# Side-chain changes in a minibinder against a Fusobacterium DUF1934 protein

The target is a DUF1934 domain-containing protein from Fusobacterium.

Target sequence: MKVLLKLKTLENQQSLIEKEIKALKKIDGNQIEYIYIDELGRNIIKLFEDSVIIERVGNTKTSLILKKNLETKFRYINQYLNVELSLFTRKLEIHPKGFVTEYTIYQGKEEINKIFISIEEI

Starting binder sequence: MRSVLDPAEAEVVVARRYRDVMERARASGLEDDPAVRRFRRRQLRALIEYNYLGRRAEVLRALQ

The two are predicted to dock like this:
């Protein structure tokens, strides 16, 4: 079913960016899935009871697993790179119509980005 | 590759440059050199910002 999402992002305490996204919503049991295509490729966001998986498939492939107070690993993969990174999810609030998260990305012990994302159905 | 300013092409160029620089640094034993570490961090930040936040300006800036 088609939905409109409001995406809000903030990175390293820079100005908030907001945009509206047309997405496909799928509900499969206890799992909610949003699918949308942008200039970066196909984006798949899966909401579970206590975790969120954010996948991007295009020139670059990533799959992030977000779970509150947990460090998880992912790989940044394209035709030139295959690097392992990790993230720590400090905030994750999951709602029937979206989620809010704050996480920090590391390479080893070195902080790379601090990311805030809010996605909500309009 | 007529337009280096195309953000999608810029991401590919930044990724290729990152690989090439890091390969040379490893071959020279310089992976822990402060300048190499600063380059690595800045390039990864730009790539991640492009892929998750759509911040094209940071990827283009990384080409400079």
């Amino acid at each position: 079913m088609k939905v409109l999402l409001k995406l809000k992002t903030l990175e390293n305490q820079q100005s908030l960016i907001e945009k509206e996204i047309k997405a496909l919503k799928k509900i499969d049991g206890n799992q909610i899935e949003y699918i949308y295509i942008d200039e970066l490729g196909r984006n798949i966001i899966k909401l579970f009871e206590d975790s969120v998986i954010i996948e991007r498939v295009g020139n670059t492939k990533t799959s992030l697993i977000l779970k509150k107070n947990l460090e998880t690993k992912f790989r940044y993969i394209n035709q030139y790179l295959n690097v392992e990174l990790s993230l720590f999810t400090r905030k994750l609030e999951i709602h029937p119509k979206g989620f809010v998260t704050e996480y920090t990305i590391y390479q080893g012990k070195e902080e790379i980005n601090k990311i805030f994302i809010s996605i909500e159905e309009i | 590759m007529r337009s280096v300013l195309d953000p999608a092409e810029a991401e590919v160029v930044v990724a290729r440059r990152y690989r090439d620089v890091m390969e040379r640094a490893r071959a020279s034993g310089l992976e822990d050199d402060p300048a190499v570490r600063r380059f690595r961090r800045r390039q990864l930040r730009a790539l991640i910002e492009y892929n998750y936040l759509g911040r094209r300006a940071e990827v283009l800036r990384a080409l400079q």

All structures and outcomes described here are computed predictions, and none has been tested experimentally.

## 1. Asparagine in place of Arg45

With asparagine in place of Arg45, in the binder's second helix, the modelled interface is essentially unchanged. Arginine hydrogen-bonds to the backbone of target Ile112 and rests against Asn113. Asparagine keeps the Ile112 bond and forms a backbone hydrogen bond with Asn113, so a long, charged side chain seems unnecessary. The starting sequence remains the working design.

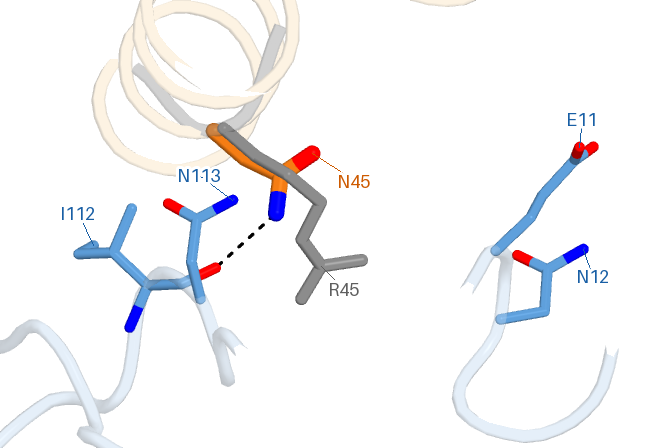
Asparagine (orange) in place of Arg45 (gray), with target residues including Ile112 and Asn113 in blue. Here and below, any dashes link polar atoms that lie close in one sampled model; the text follows the consensus of the predictions, so the two can differ.

## 2. Tyrosine in place of Ala15

Tyrosine in place of Ala15, in the first helix, is inferior by the score and is dropped. Alanine fits against target Tyr80 and Leu81, whereas the tyrosine cannot be placed reliably. Its rigid ring may be too bulky for this space.

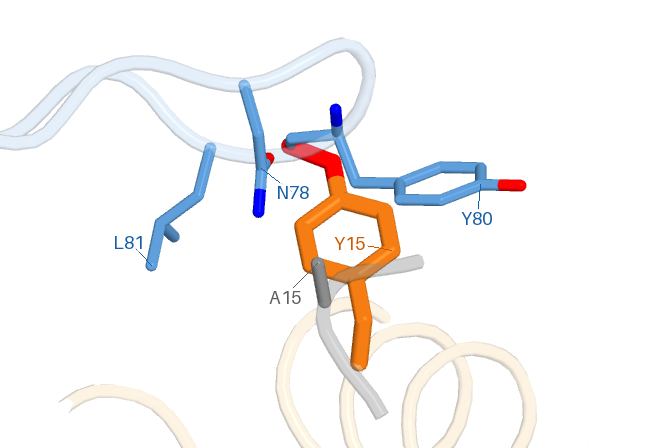
Tyrosine in place of Ala15, with target Asn78, Tyr80 and Leu81.

## 3. Aspartate in place of Glu49

Computed binding holds steady with aspartate in place of Glu49, in the second helix. Glutamate lies against the similarly charged target Glu11, while the shorter aspartate hydrogen-bonds to target Asn113. That looks favorable, but binder Tyr52 also loses its packing against target Thr62, perhaps offsetting any benefit. The mutant is set aside.

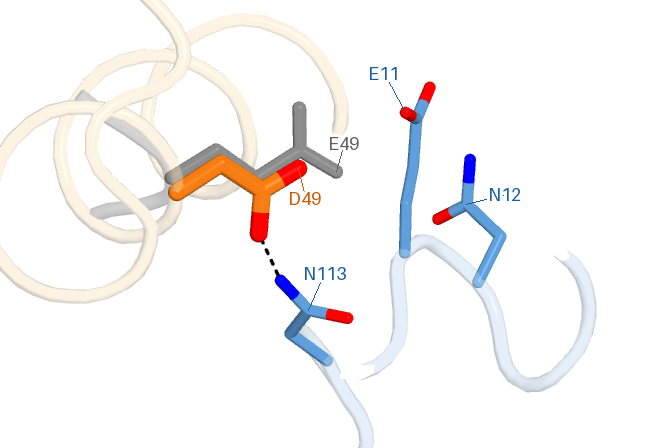
Aspartate in place of Glu49, with target Glu11 and Asn113.

## 4. Glutamine in place of Arg55

Glutamine in place of Arg55, in the loop after the second helix, makes no appreciable difference and is not retained. Both side chains touch target Glu11 and Ile17, but only arginine hydrogen-bonds to the backbone of target Ser15. Neither that bond nor the positive charge appears to matter much.

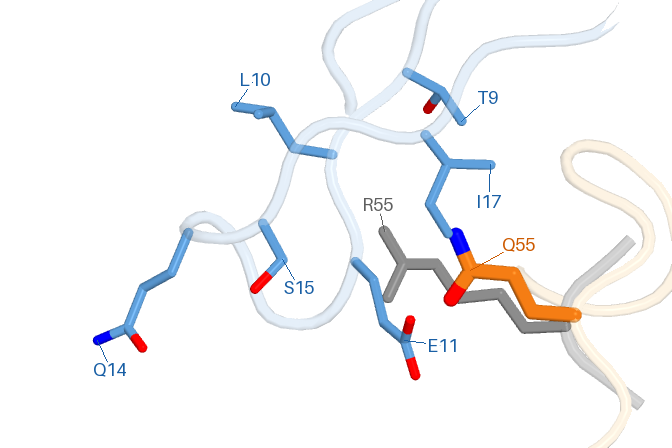
Glutamine in place of Arg55, with target Glu11, Ser15 and Ile17.

## 5. Changes at Ala15, Glu49 and Asn51

This mutant has glutamine in place of Ala15, aspartate in place of Glu49 and tryptophan in place of Asn51, and the modelled interface improves greatly. All three changes enter the working design.

Gln15 keeps alanine's contacts with target Tyr80 and Leu81, reaches Asn78, and hydrogen-bonds to Thr60 and Tyr76, whose bonds to binder Glu11 disappear. Asp49 again exchanges target Glu11 for Asn113. Asn51 hydrogen-bonds to target Arg56 and Tyr76 and touches Thr60. The much larger tryptophan spreads across all three and Leu40, with a hydrogen bond to Thr62 and a backbone one to Arg56. Its ring plausibly buries more surface, but this mutant alone cannot apportion the gain.

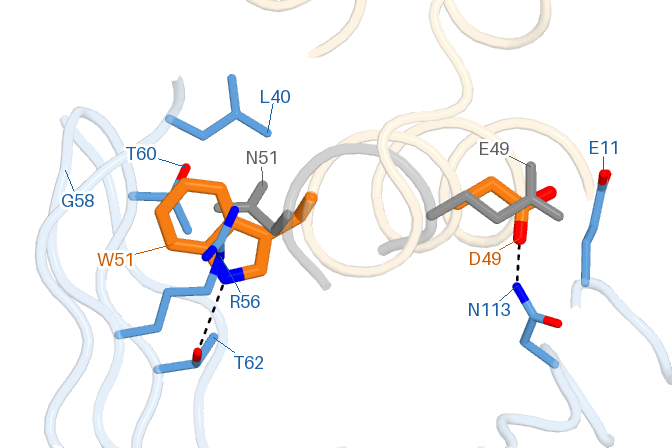
Tryptophan in place of Asn51 and aspartate in place of Glu49, with target Leu40, Arg56, Thr60, Thr62 and Asn113.

## 6. Glutamate in place of Ala35

Glutamate in place of Ala35 leaves computed binding level. Neither residue makes a lasting contact with the target from this part of the second helix, which probably explains why the charge is tolerated. Alanine stays.

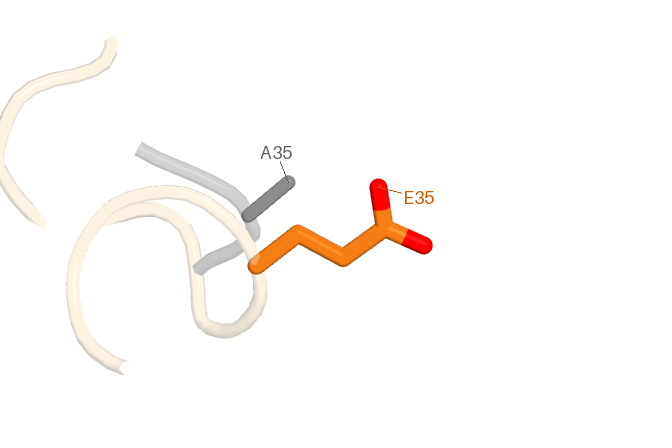
Glutamate in place of Ala35, with no target residue near enough to draw.

## 7. Alanine in place of Pro7

The mutant with alanine in place of Pro7 is superior by the score and becomes the working design. Neither residue engages the target steadily, so contacts do not explain the gain. Alanine favors helical structure and may suit this early part of the first helix.

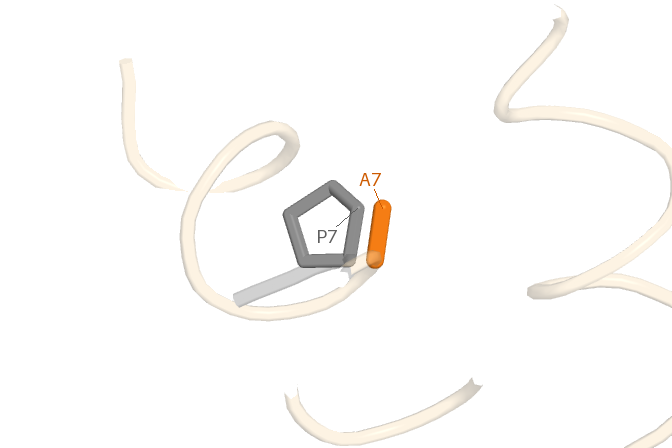
Alanine in place of Pro7, with no target residue close enough to show.

## 8. Changes at Arg40, Leu44 and Leu47

With threonine in place of Arg40, valine in place of Leu44 and tryptophan in place of Leu47, the modelled interface deteriorates sharply. None is kept.

In the working design, Arg40 hydrogen-bonds to target Gln107 and forms a salt bridge with Glu110. Binder Leu44 lies against target Gln107 and Ile112, and binder Leu47 against target Tyr76. None of the replacements has a dependable predicted position. Short, beta-branched residues may lose reach and weaken the second helix, and tryptophan may crowd the interface, but these effects cannot be separated.

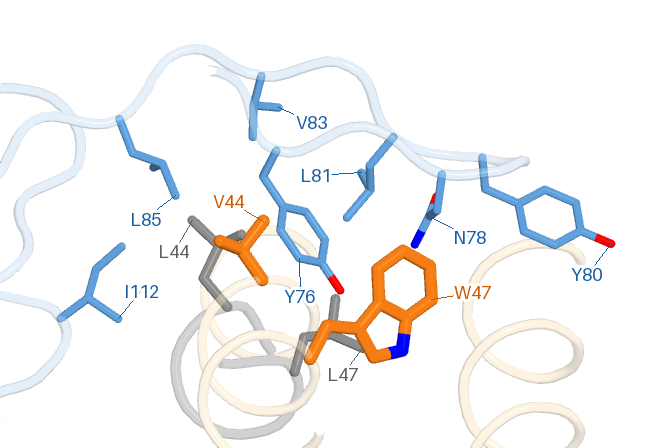
Valine in place of Leu44 and tryptophan in place of Leu47, with target Tyr76, Leu81 and Ile112.

## 9. Leucine in place of Tyr52

Computed binding goes up with leucine in place of Tyr52, late in the second helix, and the change is carried forward. Tyrosine touches target Arg56, Thr62 and Leu64 and hydrogen-bonds to Thr62. Leucine retains only the nonpolar contact with Leu64, while binder Trp51 now settles against target Thr62. The smaller residue may give its bulky neighbor room to fit.

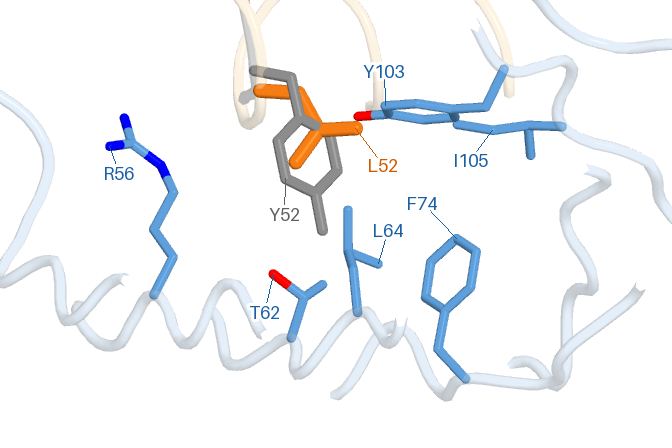
Leucine in place of Tyr52, with target Arg56, Thr62 and Leu64.

## 10. Phenylalanine in place of Tyr18

Phenylalanine in place of Tyr18, in the first helix, is about equal by the score, and tyrosine stays. The ring still meets target Leu81, but removing the hydroxyl removes the hydrogen bond to target Gln107. That bond therefore seems dispensable.

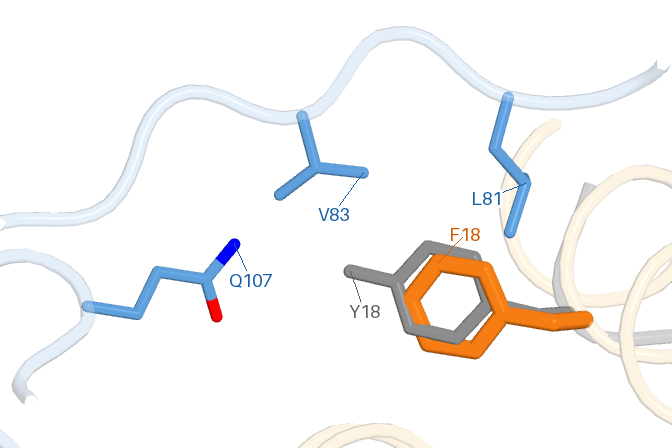
Phenylalanine in place of Tyr18, with target Leu81, Val83 and Gln107.

## 11. Asparagine in place of Tyr18

With asparagine in place of Tyr18, computed binding goes down steeply, and the mutant is discarded. Tyrosine reaches target Leu81 and Gln107, whereas the placement of asparagine is uncertain. Since phenylalanine is tolerated, the likely requirement is a large nonpolar surface against Leu81, which a small amide cannot supply.

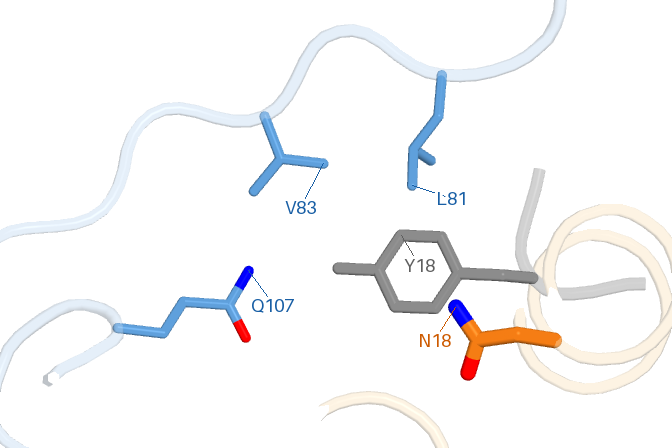
Asparagine in place of Tyr18, with target Leu81, Val83 and Gln107.

## 12. Phenylalanine in place of Gly54

Phenylalanine in place of Gly54, in the loop after the second helix, is far inferior by the score. Glycine only grazes target Leu40, while the ring reaches target Leu7, Lys19, Tyr36 and Asp38.

Binder Glu11 and Gln15 gain hydrogen bonds, but binder Tyr18 loses its bond to target Gln107, and binder Leu44 its packing there. The salt bridge from binder Arg37 to target Glu110 also breaks. These distant losses suggest that the ring shifts the binder, or that the loop needs glycine's flexibility. Glycine is retained.

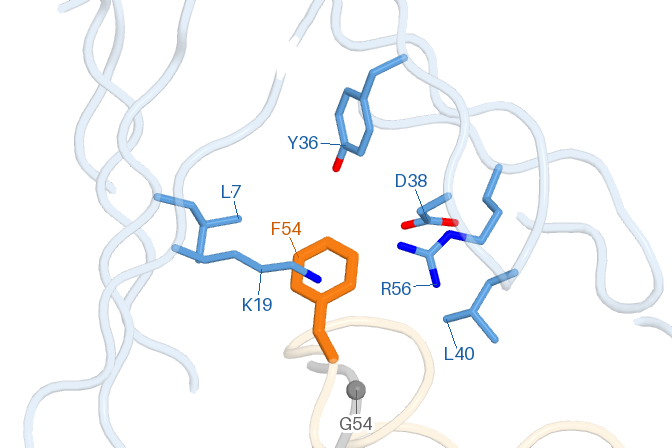
Phenylalanine in place of Gly54, with target Leu7, Lys19, Tyr36, Asp38 and Leu40.

## 13. Glutamate in place of Asp49

Restoring glutamate in place of Asp49 has little effect on computed binding, so aspartate stays. The hydrogen bond to target Asn113 gives way to contact with the negatively charged target Glu11. Binder Leu53 also meets that glutamate, and binder Arg55 gains bonds to the backbone of target Thr9 and Ser15. As in mutant 3, either acid seems acceptable, making Asp49 an unlikely source of the gain in mutant 5.

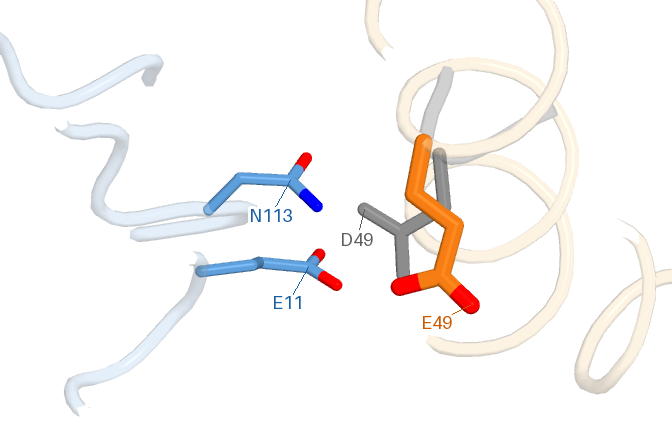
Glutamate in place of Asp49, with target Glu11 and Asn113.

## 14. Phenylalanine in place of Leu47

With phenylalanine in place of Leu47, the modelled interface deteriorates severely, and the change is rejected. The ring keeps leucine's contact with target Tyr76 and adds Leu81. Other contacts appear too, including a salt bridge from binder Arg41 to target Glu110. However, binder Tyr18 and Arg40 each lose a contact with target Gln107, and binder Trp51 parts from target Val57. The extra bulk may push the surrounding interface out of register.

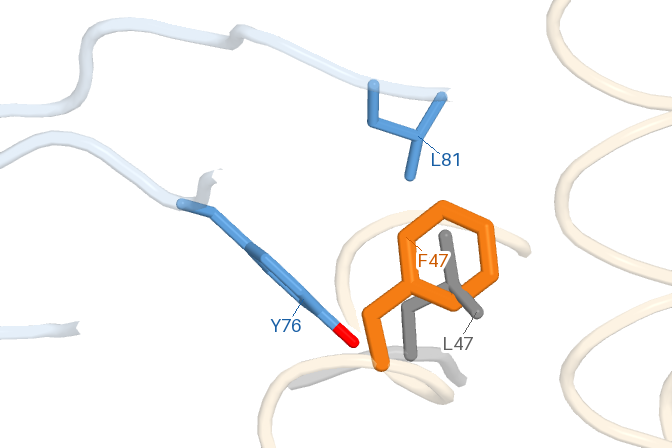
Phenylalanine in place of Leu47, with target Tyr76 and Leu81.

## 15. Asparagine in place of Trp51

Putting asparagine back in place of Trp51 sends computed binding sharply down, so tryptophan stays. Asparagine preserves the hydrogen bonds with target Arg56 and Thr62 and still touches Thr60 and Tyr76. It loses the packing against target Leu40, Arg56, Val57, Gly58 and Thr62, and new bonds from binder Glu11 and Gln15 to target Thr60 do not compensate. This reversal isolates Trp51 as a major contributor, probably through the breadth of its ring.

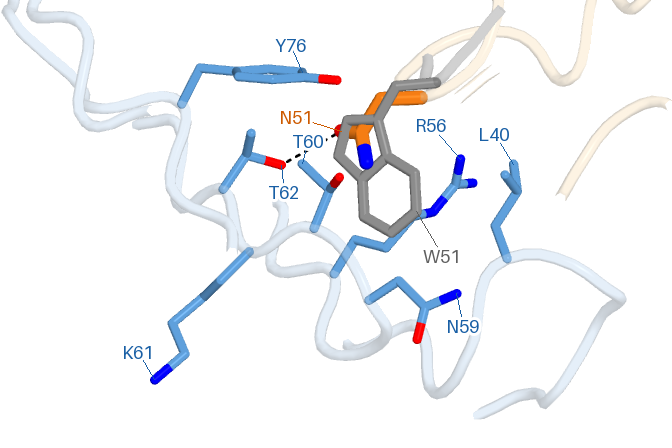
Asparagine in place of Trp51, with target Leu40, Arg56, Thr60, Thr62 and Tyr76.

## 16. Changes at Ala7, Asp49 and Trp51

A mutant with glutamate in place of each of Ala7, Asp49 and Trp51 is far inferior by the score and is not adopted. Position 7 still has no stable target contact, and Glu49 returns from target Asn113 to Glu11. Glu51 bonds with target Arg56 and Thr60 and touches Tyr76, but covers much less surface than tryptophan. Mutants 13 and 15 point to the lost ring as the likeliest cause, although Glu7 may contribute.

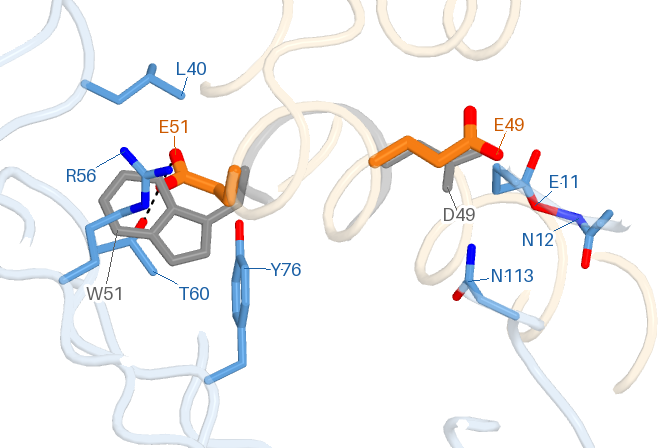
Glutamate in place of Trp51 and Asp49, with target Glu11, Arg56, Thr60, Tyr76 and Asn113.

## What the predictions favor

The best design is mutant 9, which carries Ala7, Gln15, Asp49, Trp51 and Leu52. It is far superior to the start by the score, and its interface is predicted with confidence.

Final binder sequence: MRSVLDAAEAEVVVQRRYRDVMERARASGLEDDPAVRRFRRRQLRALIDYWLLGRRAEVLRALQ

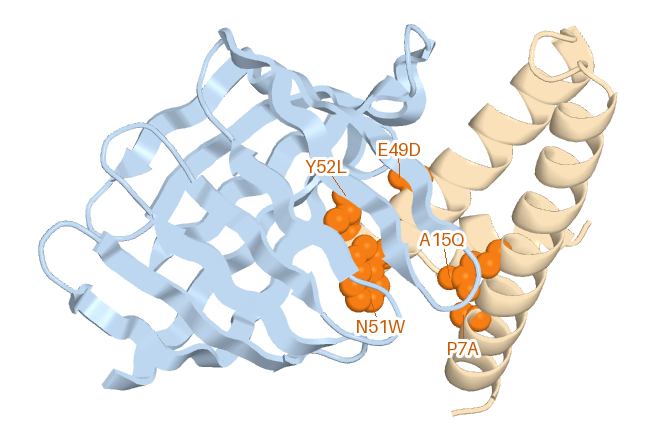
The final complex, with the target in pale blue, the binder in pale orange and side chains that differ from the start as orange spheres.

The predictions favor tryptophan at binder position 51, spanning target Leu40, Tyr76 and much of the stretch from Arg56 to Thr62. They prefer leucines around it, at 47 against target Tyr76 and at 52 against target Leu64, together with an aromatic ring at 18 against target Leu81. Alanine is preferred to proline at 7. Binder Gln15 fits beside target Tyr76 and Tyr80, and binder Arg40 and Leu44 cover target Gln107, Glu110 and Ile112, although their individual contributions are untested.

Binder positions 35, 45, 49 and 55 tolerate the polar changes tried. The predictions disfavor asparagine at 18 or 51, tyrosine at 15, and phenylalanine at 47 or 54. Overall, they appear to reward well-fitted packing more than individual hydrogen bonds, and to penalize bulk that adds local contacts while disturbing others.